Methionine dominated the binding site on the target, a DUF1579 domain-containing protein from Planctomycetia. Its flexible, nonpolar side chain recurred across the strands and loops facing a 63-residue helical minibinder.

Target sequence: MNIKGRMLGLVLLSCSVGSTAVAQMATPSAEHKNLAAEVGVWDANLQMWMAPDAPPMPSKGVETNKMMGDFWIISEFKSDMGGMTFTGHGQHGYDPAKKKYVGTWIDSMSPYLSTQEGEFDAKSNTLTLLATGRNMMTGEIEKSKMVSKYIDENTKVFEIYMPVEGEEGKWWKSLQIDYKRRAKSDAKLQ

Starting binder: MVEITIEELARFSSGYNPGAMFFIYHMIARERYKDALDILRQYDKIPETEKLKEKLAELVKEQ

All structures, and the effect of each mutation on binding, were computed rather than measured. Each design was compared with the parent sequence, the best one up to that point. Residues cited with numbers of 48 or above belong to the target, and the others to the binder.

## Design 1: M27→F

M27, on binder helix 2, only grazed target G82 and M84. With phenylalanine there, the modelled interface was essentially unchanged. The ring packed against both residues, while binder A10 lost contact with target M137. The parent sequence was kept.

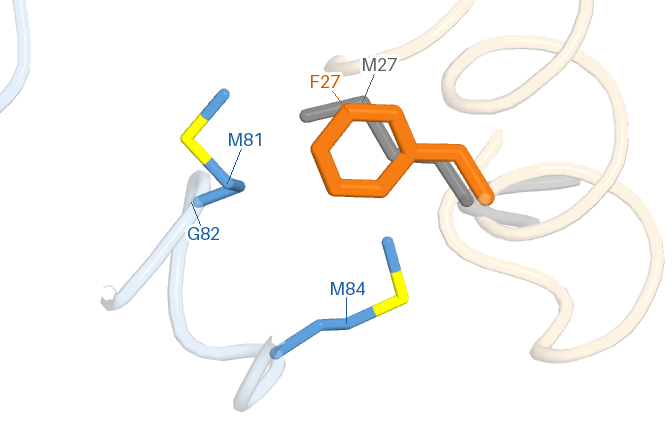
M27→F is shown near target M81, G82 and M84, with the old side chain gray, the new one orange and target residues blue. Here and below, any dashes link polar atoms that lie close in one sampled model; a bond that most other predictions lack is treated as absent in the text.

## Design 2: G15→Q

G15, in the loop before helix 2, lightly touched target A51, P52, E165 and W172. The calculation was indifferent to glutamine. It brushed only E165 and W172, and gains nearby, including a hydrogen bond from binder S13 to target N135, brought no net benefit.

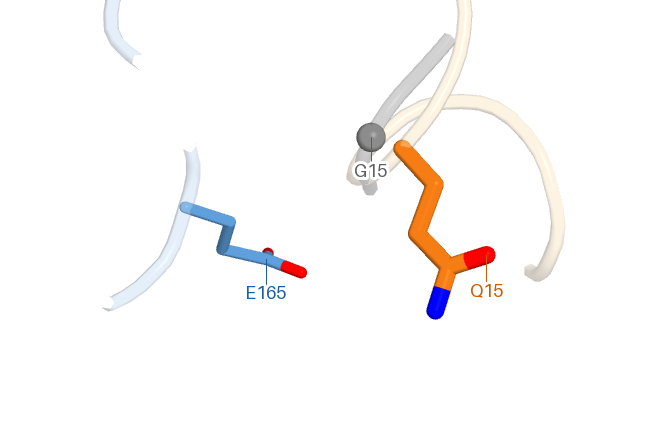
G15→Q is shown beside target E165.

## Design 3: F23→S

Serine replaced a helix 2 ring that lay against target M81, G82, M84 and M109. The modelled interface held steady. S23 scarcely reached those methionines, suggesting that the ring contributed less than its contacts implied.

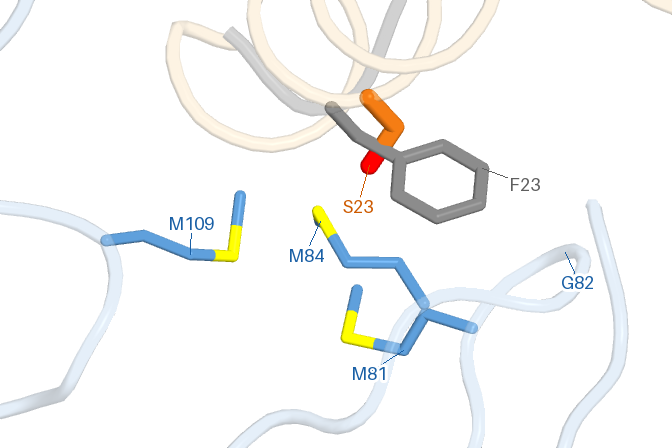
F23→S is shown with target M81, G82, M84 and M109.

## Design 4: I24→M

I24, also on helix 2, made marginal contact with target M50. Methionine was neither favored nor disfavored. It packed against M50, as binder Y16 now did, but this apparently added little.

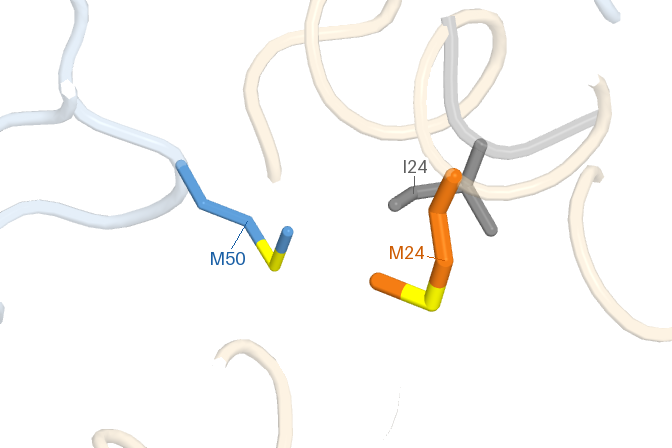
I24→M is shown beside target M50.

## Design 5: G15→N

Asparagine replaced the loop glycine that skimmed target A51, P52, E165 and W172. The result matched the parent sequence. N15 had no stable target contact, and binder S14 lost its hydrogen bond to E165. Tolerance of both amides suggested that the loop did not require glycine's flexibility.

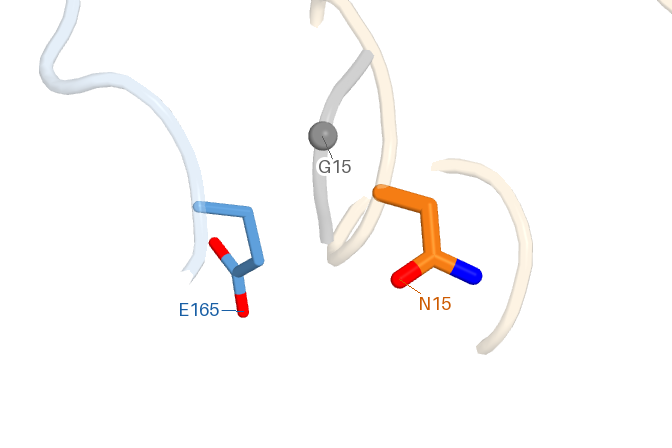
G15→N is shown near target E165.

## Design 6: R30→K

R30, on helix 2, rested against target M84. Lysine left the modelled interface about as good as before. It kept the positive charge but made no persistent contact, so the packing on M84 seemed dispensable.

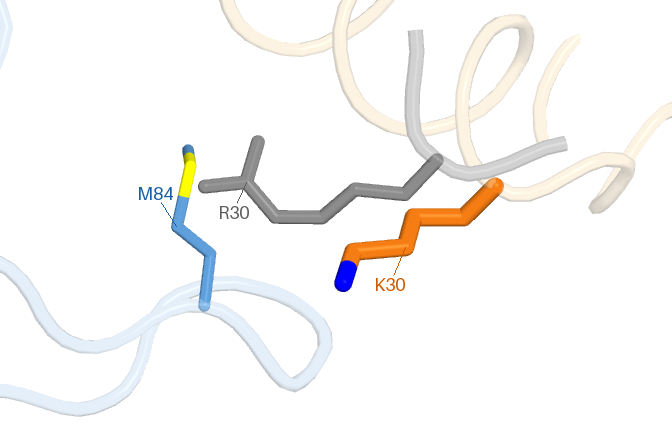
R30→K is shown with target M84.

## Design 7: F23→Y

This mutation added a hydroxyl to the ring contacting target M81, G82, M84 and M109. The calculation showed no clear preference. The design could not be placed reliably on the target, leaving tyrosine's contacts unknown.

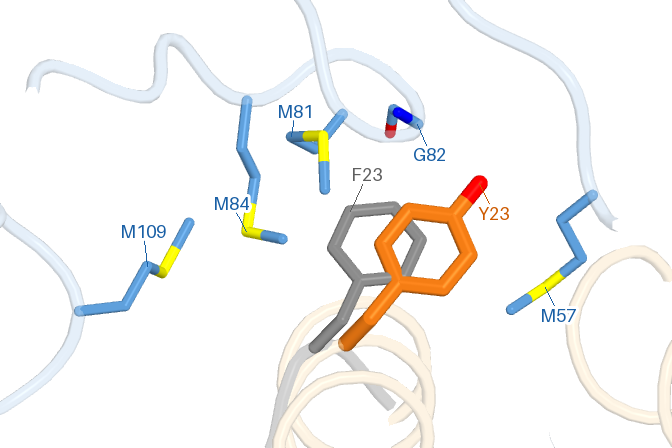
F23→Y is shown with target M57, M81, G82, M84 and M109.

## Design 8: I6→V

I6, on helix 1, just reached target M137. Shortening it to valine was neutral in the calculation. V6 made no steady contact, consistent with a peripheral role, and the starting binder remained the parent sequence.

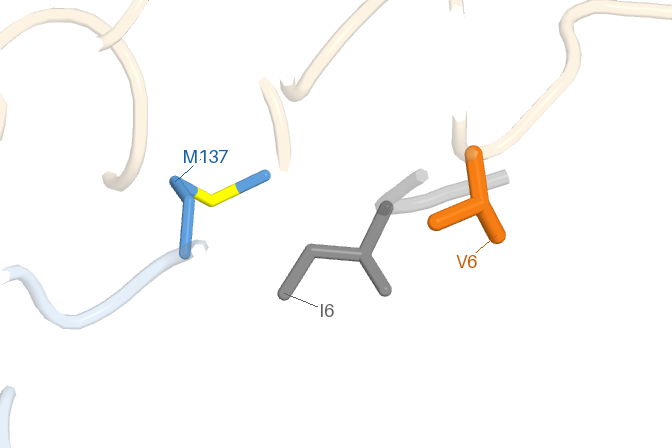
I6→V is shown near target M137.

## Design 9: Y16→M

Y16, in the loop before helix 2, lay against target A51. With methionine in its place, the modelled interface improved. M16 packed against target M50 instead, perhaps because a flexible chain fitted that nonpolar surface better than a rigid ring. The mutation was carried forward.

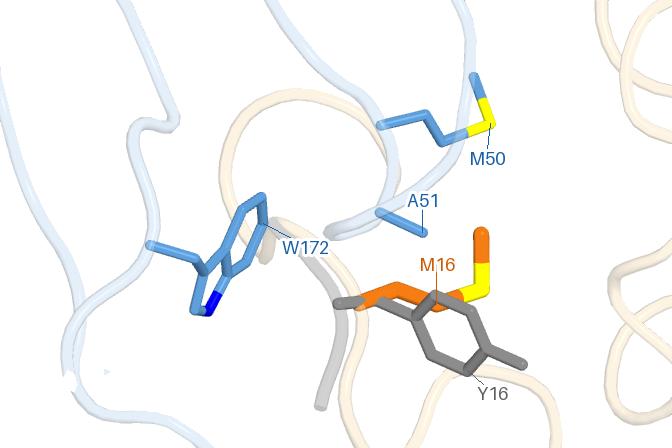
Y16→M is shown with target M50, A51 and W172.

## Design 10: A20→E

A20, early in helix 2, nestled against target M48 and M50. Glutamate was strongly disfavored by the calculation. No reliable pose emerged, but a likely cause was the cost of removing water from a carboxylate beside nonpolar side chains.

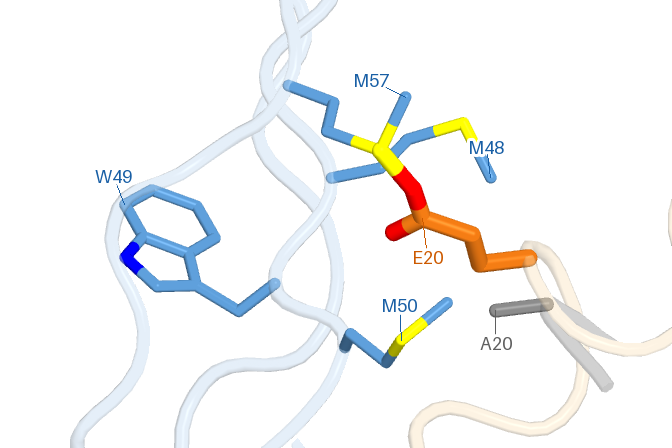
A20→E is shown with target M48, W49, M50 and M57.

## Design 11: A20→W

Tryptophan replaced the same small residue against target M48 and M50. The modelled interface neither improved nor deteriorated. W20 kept both contacts and reached target W49, while binder Y43 lost M50 and gained P58. The site apparently could rearrange around nonpolar bulk, without profiting from it.

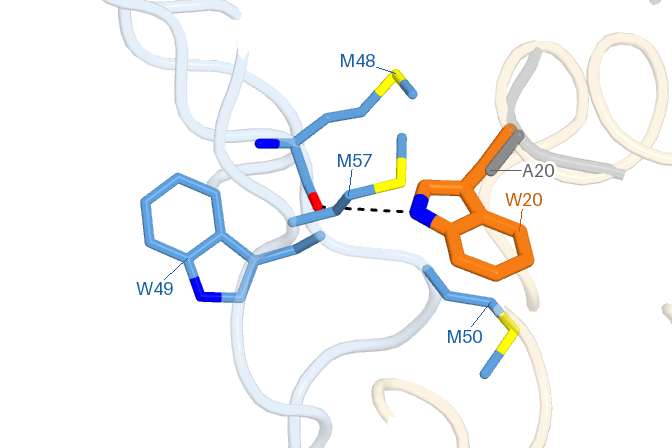
A20→W is shown with target M48, W49, M50 and M57.

## Design 12: A20→D

The alanine facing target M48 and M50 was next changed to aspartate. The modelled interface deteriorated sharply, and the binder's placement was uncertain. Since the much larger tryptophan was tolerated, charge explained both acidic results more plausibly than size.

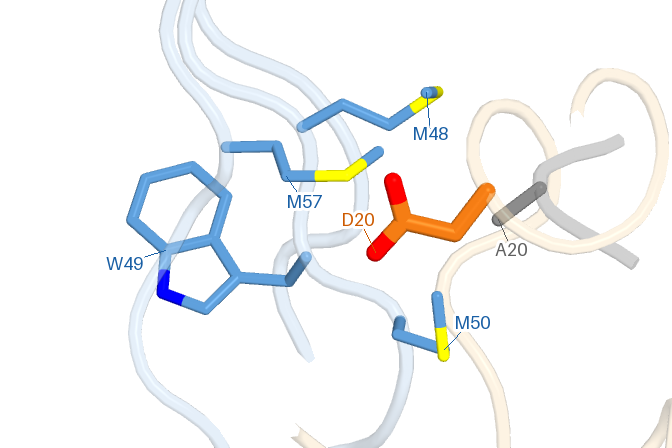
A20→D is laid onto the parent's pose, with target M48, W49, M50 and M57.

## Design 13: N17→R

Loop residue N17 hydrogen-bonded to the backbone of target W49, and both packed against M50 and paired with it backbone to backbone. The calculation disfavored arginine and gave no dependable pose. The long, charged chain probably could not reproduce asparagine's close polar fit.

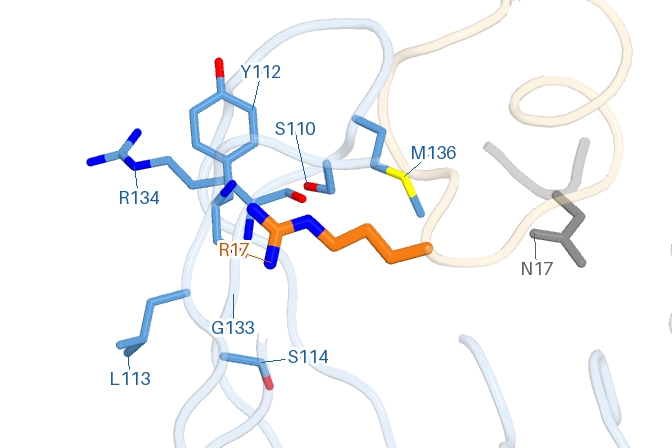
N17→R is laid onto the parent's pose, with target S110, Y112, L113, S114, G133, R134 and M136.

## Design 14: R30→Y

Tyrosine replaced the arginine lying on target M84. The modelled interface deteriorated. Y30 had no stable contact, but neither had the tolerated lysine, so losing M84 was an insufficient explanation. The missing positive charge may have mattered, as may shifts elsewhere, including binder F22 leaving target M137.

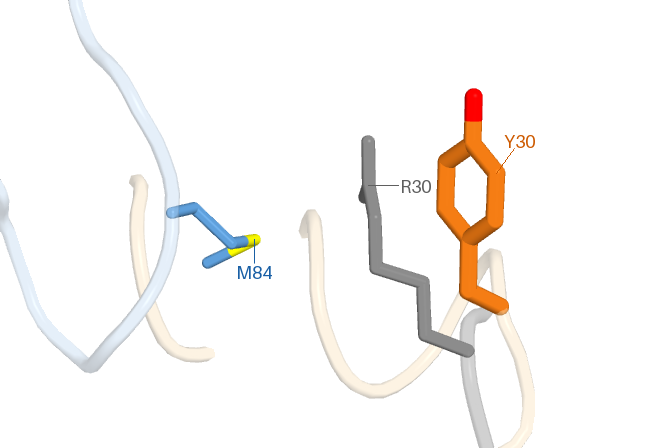
R30→Y is shown beside target M84.

## Design 15: D44→A

D44, in the loop after helix 3, had no consistent contact with the target. On its mutation to alanine, the modelled interface improved greatly. A44 packed against target M50, as did binder I24, and binder Y43 exchanged packing on P55 for P58. Removing the carboxylate likely let a nonpolar surface close around M50. The mutation joined Y16→M in the parent sequence.

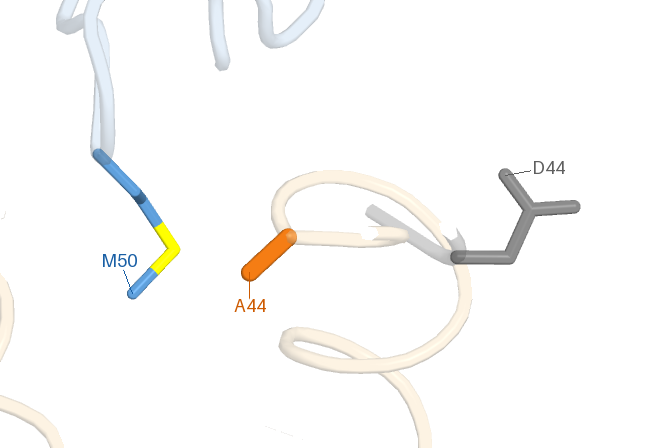
D44→A is shown beside target M50, with the old binder laid onto the new pose.

## Design 16: F22→S

F22, on helix 2, contacted target M109, M136 and M137. Serine was favored by the calculation. It retained only M136, but among other shifts binder I6 gained packing on target M137, P18 on E142 and F23 on F86. A smaller residue may have let the helix settle better, although the contacts did not establish this. The mutation was kept.

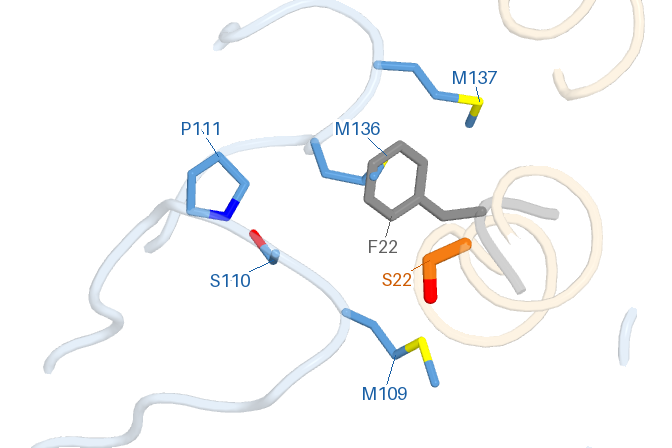
F22→S is shown with target M109, S110, P111, M136 and M137.

## Design 17: H26→Q

In this parent sequence, H26 on helix 2 hydrogen-bonded to the backbone of target M109 and lay against M109 and M136. Glutamine caused the modelled interface to deteriorate. Q26 packed only against M84, and binder Y25 lost M136. Histidine's ring probably combined a polar group and a flat packing face in a way glutamine could not.

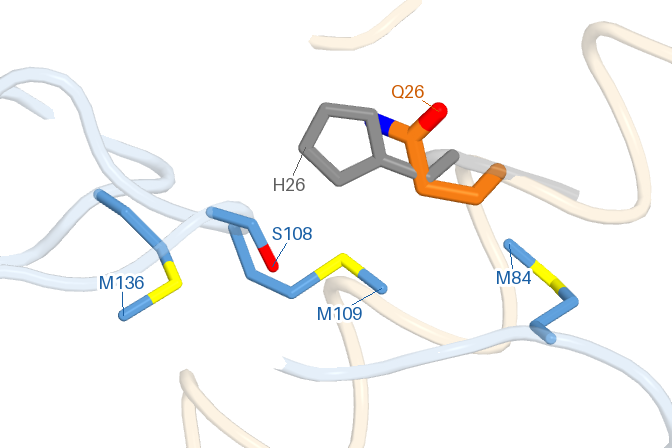
H26→Q is shown with target M84, S108, M109 and M136.

## Design 18: F23→V

F23 now sat against target M81, M84, F86 and M109. The calculation rated valine about equal, and the parent sequence stood. V23 kept M81 and M84 alone, again suggesting that an aromatic ring was optional.

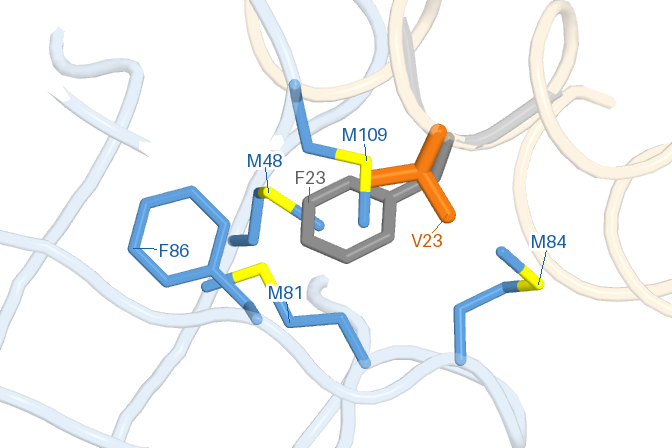
F23→V is shown with target M48, M81, M84, F86 and M109.

## Final design and target preferences

Design 16 was the best overall. It carried Y16→M, F22→S and D44→A, and the calculation strongly favored it over the start, with a confidently predicted interface.

Final binder: MVEITIEELARFSSGMNPGAMSFIYHMIARERYKDALDILRQYAKIPETEKLKEKLAELVKEQ

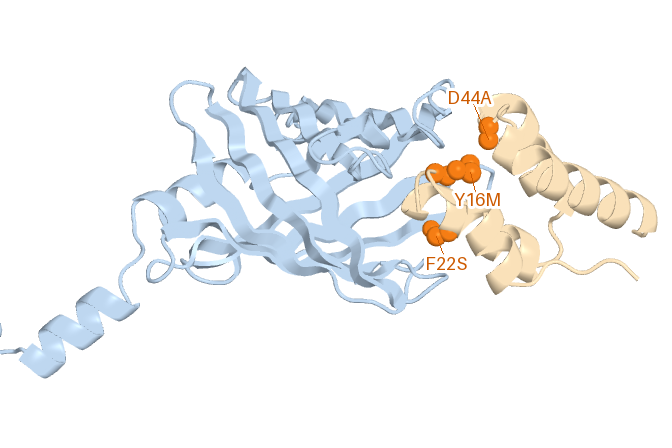
The final complex is shown with the target pale blue, the binder pale orange and side chains differing from the start as orange spheres.

The predictions chiefly favored a nonpolar surround for target M50, supplied by binder M16, A20, I24, I39, Y43 and A44. They also favored polar residues able to bond to the target backbone while packing on its methionines: asparagine over arginine at binder position 17, and histidine over glutamine at 26. Small serine was preferred to phenylalanine at 22, and a basic residue fared better than tyrosine at 30. Positions 6, 15, 23, 24 and 27 tolerated the substitutions tried, and extra packing alone did not ensure a gain. What the predictions most clearly disfavored was an acidic side chain near target M50, at binder position 20 or 44.